# Reading the CowN surface through the edits of a minibinder

The surface this binder covered on CowN, the N(2)-fixation sustaining protein of Cereibacter sphaeroides, was mostly helical. At its center lay a stretch rich in small and polar residues. Around that were an aromatic patch beside an arginine, a methionine, and a glutamate close to the cysteines that end the chain.

Target sequence: MNDQTPDRYVTFLGLDCDAKADRLMDMLAVRIQEDDSRWVGYFRQKLAEKERMATDNLHFVGSQINSLYSYFEELEDADALDLLWHLEHNCC

Starting sequence of the 83-residue minibinder: SMEEQIERIYGLMKDPETLNDAAYLLRRLAKRYAHVGREALEKIKKIYLEILEKAKGVEDKYVYFNVIRSLGFVLPIIEKALQ

Predicted starting complex, target first:
Amino acid sequence: MNDQTPDRYVTFLGLDCDAKADRLMDMLAVRIQEDDSRWVGYFRQKLAEKERMATDNLHFVGSQINSLYSYFEELEDADALDLLWHLEHNCC
Amino acid sequence: SMEEQIERIYGLMKDPETLNDAAYLLRRLAKRYAHVGREALEKIKKIYLEILEKAKGVEDKYVYFNVIRSLGFVLPIIEKALQ
């Protein structure tokens, strides 16, 4: 766990659920820009729905968890899968 | 309040495309309220069964599997609260 300034720190056992969700969403955004599969249309539709509902990134991860696992598994993206596992089990 | 969260869940249940969002919010509701008392638990069980029934009619497999995964986390919470 990194030593942090008072206005930027992690509060529970190294958990920062919103920051981890933000990172997962950044990884998703990069991947769908590189992709031309059916997943691009699916996730772009769901991201548009997220904007209309004004839900946050953690909500998106939790409500799309199976889709995100399936996508990153097909990509064999071990870093995203590891982050997703931590989000699922620690942040819900 | 619990009632406000339930209203939001039912709103999302009206559209098959957002049933996964409703199921995820039910997971959050169950974590927060399932242990509070019998009345809260019964409301959670009712919504669980209603979402599960609606899931049978969902044609989008991605929405369907996201719903089932969220409900998979809710069931153990209900069962533990019944002990």
């Amino acid at each position: 766990m990194n030593d942090q300034t008072p206005d930027r720190y992690v509060t529970f056992l190294g958990l920062d659920c919103d920051a981890k969700a933000d990172r997962l969403m950044d990884m998703l955004a990069v991947r769908i820009q590189e992709d031309d599969s059916r997943w691009v249309g699916y996730f772009r539709q769901k991201l548009a729905e997220k904007e209309r509902m004004a839900t946050d990134n953690l909500h998106f991860v939790g409500s799309q968890i199976n889709s995100l696992y399936s996508y990153f598994e097909e990509l064999e993206d071990a870093d995203a899968l590891d982050l997703l596992w931590h989000l699922e089990h620690n942040c819900c | 309040s619990m009632e406000e969260q339930i209203e939001r869940i039912y709103g999302l249940m009206k559209d098959p495309e957002t049933l996964n969002d409703a199921a995820y919010l039910l997971r959050r509701l169950a974590k927060r309220y399932a242990h509070v008392g019998r009345e809260a638990l019964e409301k959670i069980k009712k919504i669980y069964l209603e979402i599960l029934e609606k899931a049978k009619g969902v044609e989008d497999k991605y929405v369907y599997f996201n719903v089932i995964r969220s409900l998979g986390f809710v069931l153990p919470i209900i069962e533990k609260a019944l002990q």

The binder met this surface with its second and fourth helices and a loop just before helix 2. Every structure and outcome here is a prediction, with no binding experiment behind it. Each mutant was built on the current lead, meaning the best design up to that point, and compared with it. Edits always refer to binder residues.

## 1. p.Phe65Leu + p.Ser70Asn

Both edits fell in helix 4, where Phe65 rested against target Asn66 and Ser70 only grazed target Gly62. The model's output was improved binding, and this mutant became the current lead.

Binder Leu65 kept the contact with target Asn66, while Asn70 hydrogen bonded to the backbone of target Gly62. Elsewhere, binder Glu17 lost a backbone hydrogen bond to target Lys46. Asparagine's longer reach plausibly helped, although neither edit was tested alone.

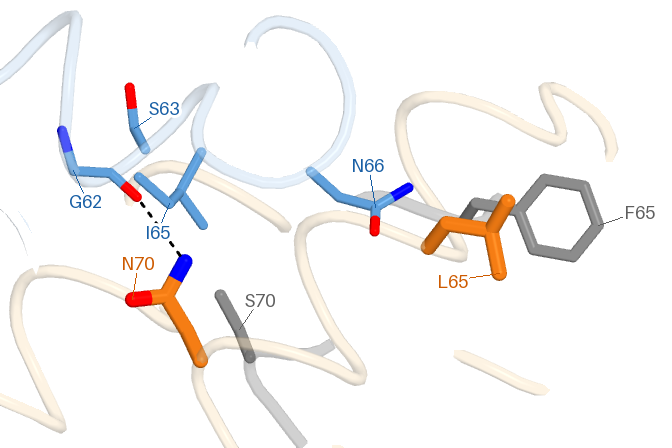
The p.Ser70Asn and p.Phe65Leu edits beside target Gly62, Ser63, Ile65 and Asn66, with old side chains gray, new ones orange and target residues blue. Only one of the repeated predictions is pictured each time, with dashes for its possible hydrogen bonds; the discussion ignores those that don't recur across predictions.

## 2. p.Glu17Tyr + p.Arg32Tyr

Glu17, in the binder's loop, formed a salt bridge with target Lys46 but sat near the like charge of target Glu49. Arg32, in helix 2, brushed target Thr5 and Asp7. I'd call this pair neutral for predicted binding, and it was not kept.

Binder Tyr17 lay along target Gln45, Lys46 and Glu49, hydrogen bonding to Gln45 and Lys46, and Tyr32 met target Thr5. These gains may have been offset by losing the salt bridge and hydrogen bonds from helix 2 to the target backbone.

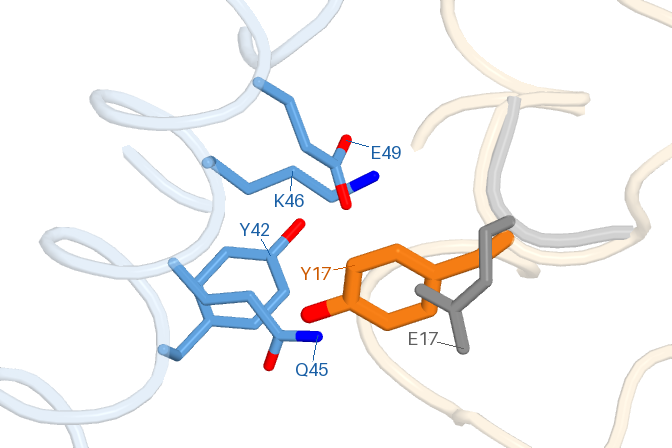
The p.Glu17Tyr edit with target Tyr42, Gln45, Lys46 and Glu49.

## 3. p.Arg69Asn

Arg69, in helix 4, stretched across target Ile65, Asn66 and Tyr69, hydrogen bonded to that asparagine and formed a salt bridge with target Glu88. The short version: likely much worse binding. The current lead stayed.

The mutant could not be placed reliably on the target, so there were no new contacts to read. Asparagine is short and uncharged, and presumably replaced neither arginine's packing nor its charge pairing.

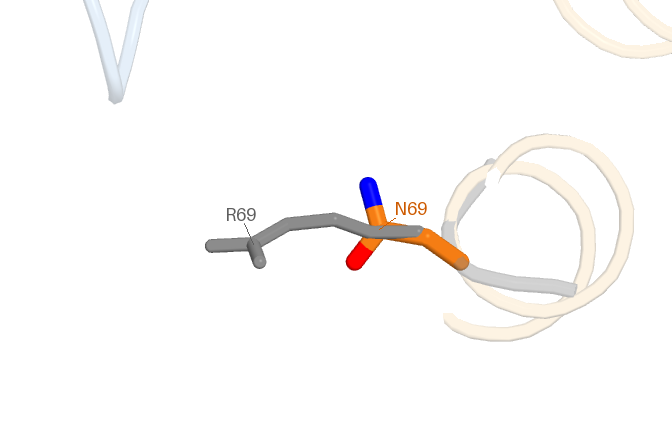
The p.Arg69Asn edit, with the previous binder superimposed on the mutant's pose.

## 4. p.Leu65Tyr + p.Arg69Trp

Binder Leu65 leaned on target Asn66, and binder Arg69 combined its packing there with the salt bridge to target Glu88. My note on this aromatic pair read "probably a worse binder", and it was set aside.

Tyr65 still touched target Asn66. Trp69 covered the same target residues as arginine and hydrogen bonded to target Glu88, but lacked the salt bridge and the hydrogen bond to target Asn66. Binder Arg27 paired with that glutamate instead. Packing alone was perhaps insufficient at position 69, though Tyr65 may have shared the blame.

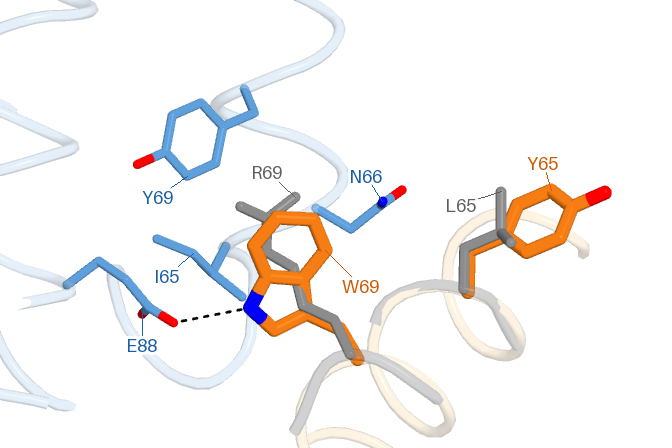
The p.Arg69Trp and p.Leu65Tyr edits with target Ile65, Asn66, Tyr69 and Glu88.

## 5. p.Asn20Gly + p.Tyr24Trp + p.Arg27Leu + p.Arg32Lys

Along helix 2, Asn20 hydrogen bonded to the backbone of target Ser63, and Tyr24 covered target His59, Gly62, Ser63 and Cys92. Binder Arg27 reached target Cys92 and the Glu88 backbone, while Arg32 skimmed target Thr5 and Asp7. Modeled together, the edits appeared to impair binding severely, and none was kept.

No trustworthy complex emerged. Tryptophan may have been too bulky, or glycine may have loosened the helix, but the causes could not be separated.

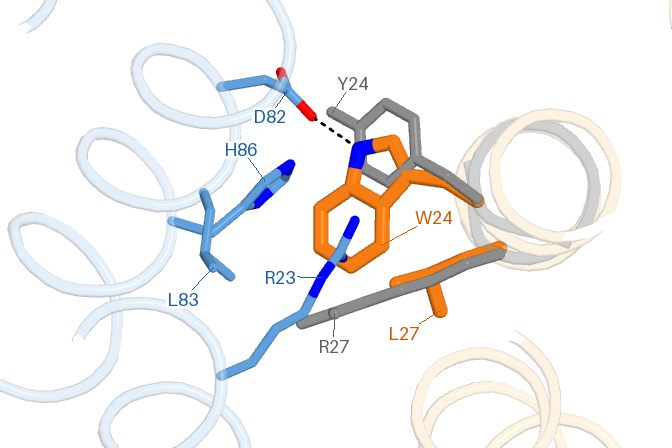
The p.Tyr24Trp and p.Arg27Leu edits with target Arg23, Asp82, Leu83 and His86, the previous binder superimposed on the mutant's pose.

## 6. p.Gln5His + p.Asp21Ser

Gln5, in helix 1, had no lasting contact with CowN. Asp21, in helix 2, hydrogen bonded to target His59 and Ser63 and touched target Met53. What happened to predicted binding was that it fell sharply, so the current lead held.

His5 made no lasting contact either. Ser21 held on to target His59 but lost target Ser63 and Met53, and binder Arg69 lost its hydrogen bond to target Asn66. Position 21 was the likelier cause, since a branched carboxylate can span partners that a short hydroxyl cannot.

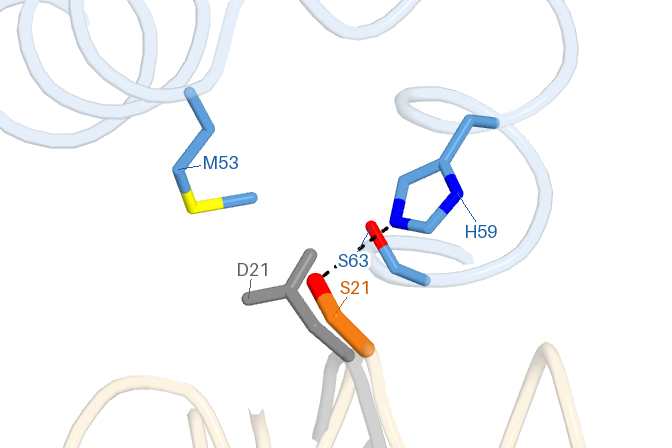
The p.Asp21Ser edit with target Met53, His59 and Ser63.

## 7. p.Glu17Asp + p.Tyr62Glu

Binder Glu17 paired with target Lys46, close to target Glu49. Tyr62, in helix 4, hydrogen bonded to target Arg38 and lay against target Trp39 and Tyr42. Here the model returned improved binding, and both edits entered the current lead.

Glu62 formed a salt bridge with target Arg38 while staying against the aromatic rings. Asp17 traded the salt bridge with target Lys46 for a backbone hydrogen bond. Matching the arginine's charge was an appealing explanation, but the edits were not separated.

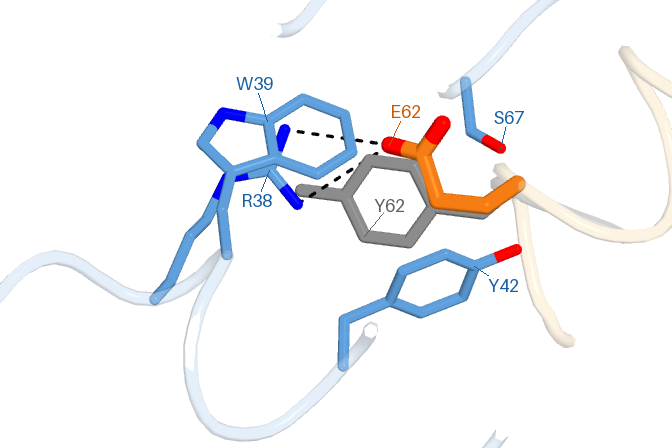
The p.Tyr62Glu edit with target Arg38, Trp39, Tyr42 and Ser67.

## 8. p.Leu65Asn + p.Asn66Asp

Binder Leu65 touched target Asn66. The binder's own Asn66 nestled into the central stretch, hydrogen bonding to target Gln64 and Ser67 and to the target backbone from Ile65 to Ser67. In short, binding was likely far worse, and the mutant was dropped.

The prediction gave no dependable arrangement of the chains. An amide both donates and accepts hydrogen bonds, whereas aspartate's carboxylate only accepts, so the network may have broken. Losing leucine's nonpolar surface could also have contributed.

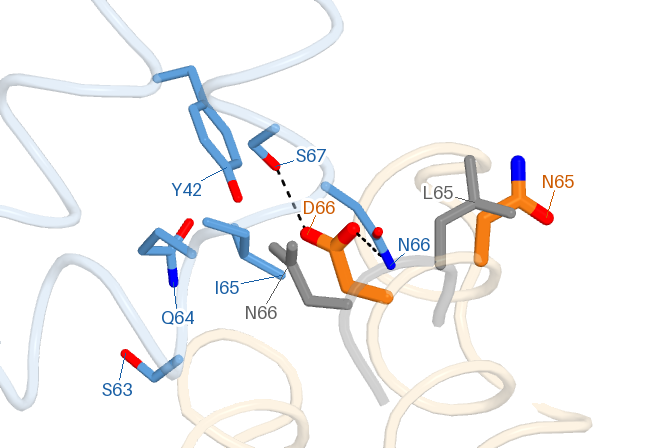
The p.Asn66Asp and p.Leu65Asn edits with target Tyr42 and Ser63 through Ser67.

## 9. p.Tyr24Phe

This edit removed only the hydroxyl from binder Tyr24, which sat over target His59, Gly62, Ser63 and Cys92. I marked it as probably a slightly worse binder, and the current lead was unchanged.

Phe24 covered the same residues, suggesting that the ring did the packing. The small cost may have been indirect, as binder Arg27 and Arg28 lost hydrogen bonds to the backbones of target Glu88 and Cys91.

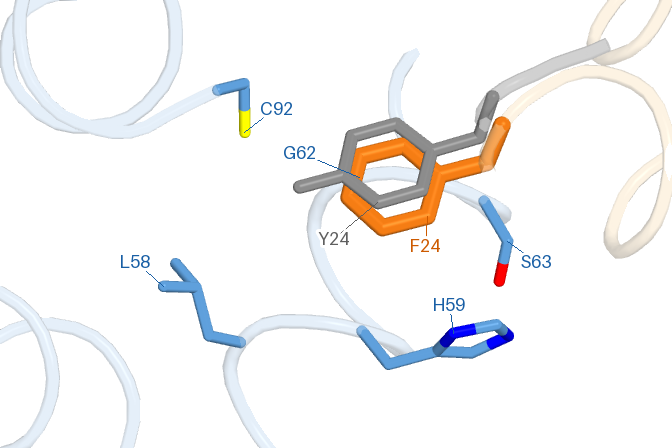
The p.Tyr24Phe edit with target Leu58, His59, Gly62, Ser63 and Cys92.

## 10. p.Phe73Lys

Phe73, in helix 4, rested against target Glu88. As modeled, the swap to lysine appeared to enhance binding slightly, and it joined the current lead.

Lys73 preserved the contact and added a salt bridge to the same glutamate. Lysine probably suited the spot because its hydrocarbon stem can pack while its tip supplies the opposite charge.

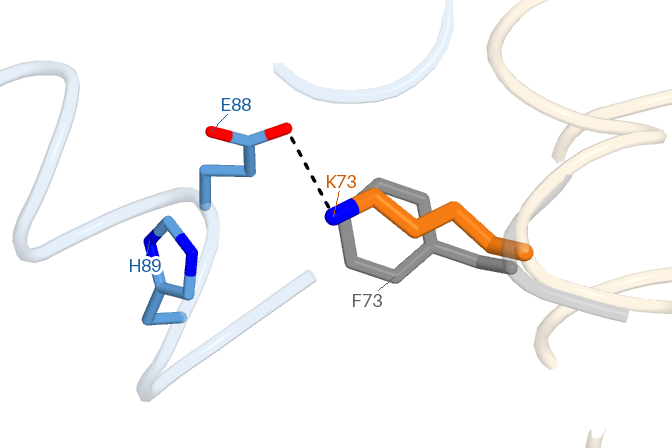
The p.Phe73Lys edit with target Glu88 and His89.

## 11. p.Tyr24Phe + p.Asn70Lys

Binder Tyr24 and Asn70 both met target Gly62, the former by packing and the latter by a hydrogen bond to its backbone. Predicted binding went down steeply, and the pair was discarded.

No reliable bound structure was found. Because p.Tyr24Phe alone had cost little in the preceding lead, suspicion fell on Lys70. A long, charged side chain may fit poorly so close to the target backbone.

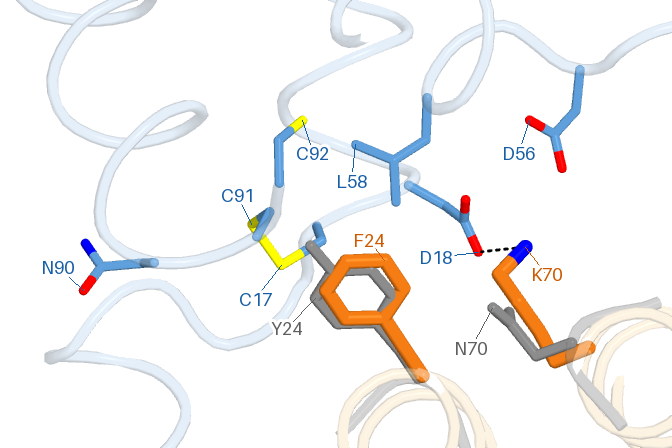
The p.Tyr24Phe and p.Asn70Lys edits with target residues including Leu58, Cys91 and Cys92, the previous binder superimposed on the mutant's pose.

## 12. p.Leu12Phe

Leu12, in helix 1, only just reached target Met53. The model reported essentially unaltered binding, so the current lead remained.

The larger Phe12 settled against target Met53 and His59, and binder Thr18 also met the methionine. However, binder Asp21 lost touch with it, and binder Asn20 lost its bond to the backbone of target Ser63. Gains and losses may have canceled.

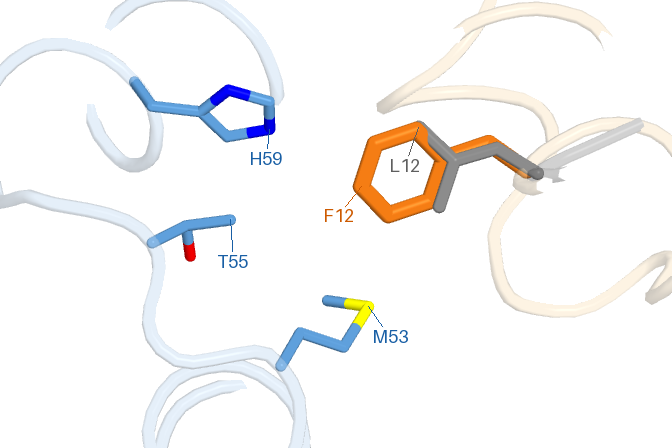
The p.Leu12Phe edit with target Met53, Thr55 and His59.

## 13. p.Leu12Phe + p.Asn20Ala + p.Tyr24Phe + p.Arg27His

Binder Leu12 grazed target Met53, and Tyr24 covered the patch around target Gly62. Binder Asn20 hydrogen bonded to the target backbone at Ser63, as binder Arg27 did at target Glu88 and Cys92. I'd call the combination a narrow winner for predicted binding, and all four edits passed into the current lead.

Phe12 lay against target Met53 and His59, and Phe24 retained the ring's contacts. Ala20 and His27 made only glancing contact with target Ser63 and Cys92, respectively. The contacts did not explain the gain, since hydrogen bonds were lost and neither phenylalanine had helped alone. Alanine's preference for helices was one possible contribution.

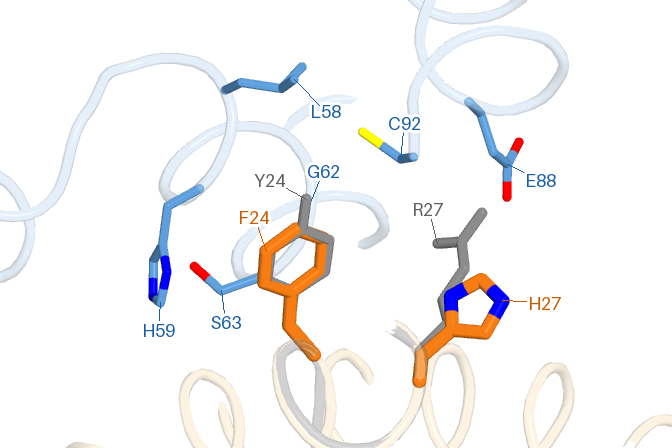
The p.Tyr24Phe and p.Arg27His edits with target Leu58, His59, Gly62, Ser63, Glu88 and Cys92.

## 14. p.Asp17Glu + p.Lys31Arg

Binder Asp17 made a backbone hydrogen bond to target Lys46 and sat near target Glu49. Lys31, in helix 2, bonded to the backbone of target Cys92. My note here was "probably a neutral change", and neither edit was carried forward.

Arg31 made the same bond as lysine. Glu17 added a hydrogen bond to target Gln45 and a salt bridge with target Lys46, while binder Leu65 slipped off target Asn66. Extra polar contacts from the loop may have been worth little, perhaps because water competes for them.

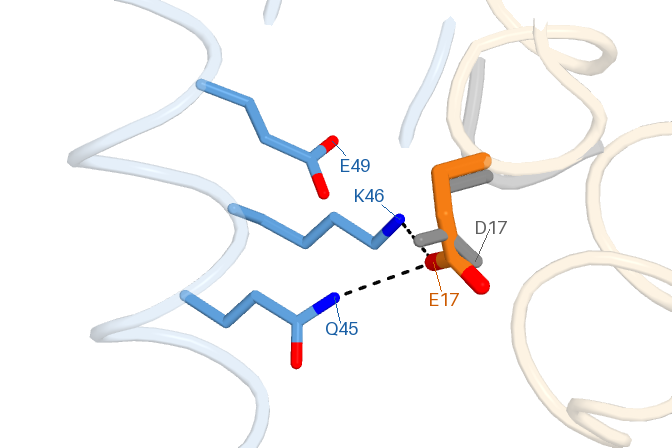
The p.Asp17Glu edit with target Gln45, Lys46 and Glu49.

## 15. p.Gln5Arg + p.Gly11Glu + p.Asp17Glu + p.Asn70Gln

Gln5 and Gly11, in helix 1, had no consistent target partners. Binder Asp17 had its backbone bond with target Lys46, and Asn70 bonded to the backbone of target Gly62. In the model, these edits appeared to leave binding about the same, and the current lead stood.

Arg5 found no regular partner, Glu11 touched target Met53, and Glu17 again engaged target Gln45 and Lys46. Gln70 preserved the bond to target Gly62, suggesting that either amide could serve. Some helix 4 packing was lost, possibly offsetting the additions.

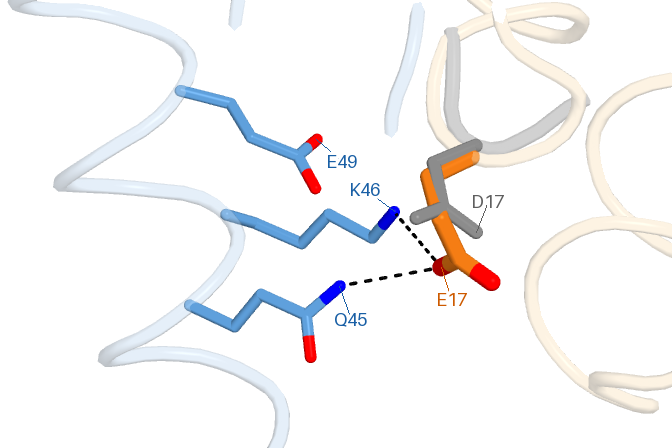
Target Gln45, Lys46 and Glu49 around the p.Asp17Glu edit.

## 16. p.Asp21Thr + p.Arg28Tyr

In helix 2, Asp21 hydrogen bonded to target His59 and Ser63, while Arg28 lightly brushed target Leu58. Computed binding went down a long way, and the mutant was rejected.

Thr21 lost those bonds and merely skimmed target Met53 and Ser63, and Tyr28 had no stable partner. Binder Phe12 and Leu25 also came off target His59, and binder Lys31 released target Cys92. As with serine, the result suggested a need for aspartate at position 21, although both replacements came with a second edit.

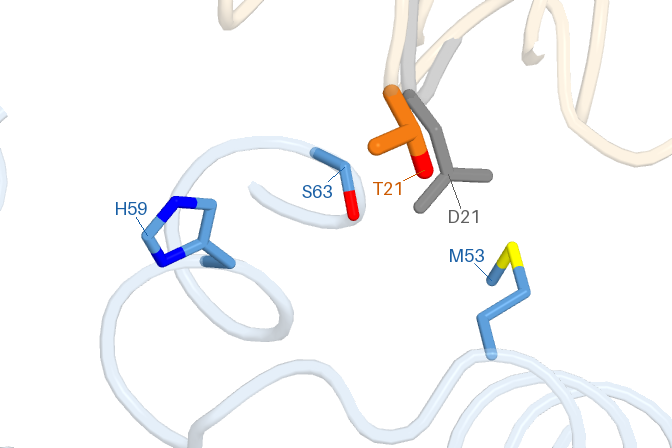
The p.Asp21Thr edit with target Met53, His59 and Ser63.

## What CowN wants from a binder

The best design overall was mutant 13, predicted to bind far better than the start and modeled with a confident interface. It carried p.Leu12Phe + p.Glu17Asp + p.Asn20Ala + p.Tyr24Phe + p.Arg27His + p.Tyr62Glu + p.Phe65Leu + p.Ser70Asn + p.Phe73Lys.

Its sequence: SMEEQIERIYGFMKDPDTLADAAFLLHRLAKRYAHVGREALEKIKKIYLEILEKAKGVEDKEVYLNVIRNLGKVLPIIEKALQ

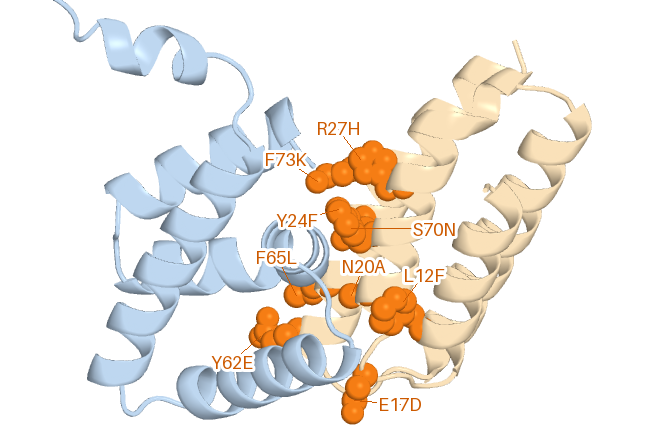
The whole final complex, with the target pale blue, the binder pale orange and side chains that differ from the start shown as orange spheres.

The predictions favored a closely fitted polar center. Binder Asp21 spanned target His59 and Ser63, binder Asn66 bonded along target Gln64 to Ser67, and an amide at binder position 70 met the backbone of target Gly62. Beside these, phenylalanine or tyrosine at binder position 24 covered the patch between target His59 and Cys92, and binder Leu65 rested on target Asn66.

Around that center, they favored complementary charges: binder Arg69 and, more modestly, Lys73 facing target Glu88, and probably Glu62 facing target Arg38. Binder positions 12, 17 and 31 were more forgiving, and extra contacts there did not by themselves bring a predicted gain.

The clearest thing to avoid was replacing binder Arg69 with a short, neutral residue. Combined edits also argued against tryptophan there, serine or threonine at position 21, lysine at 70, asparagine at 65 paired with aspartate at 66, and a remodeled helix 2 with glycine at 20 and tryptophan at 24.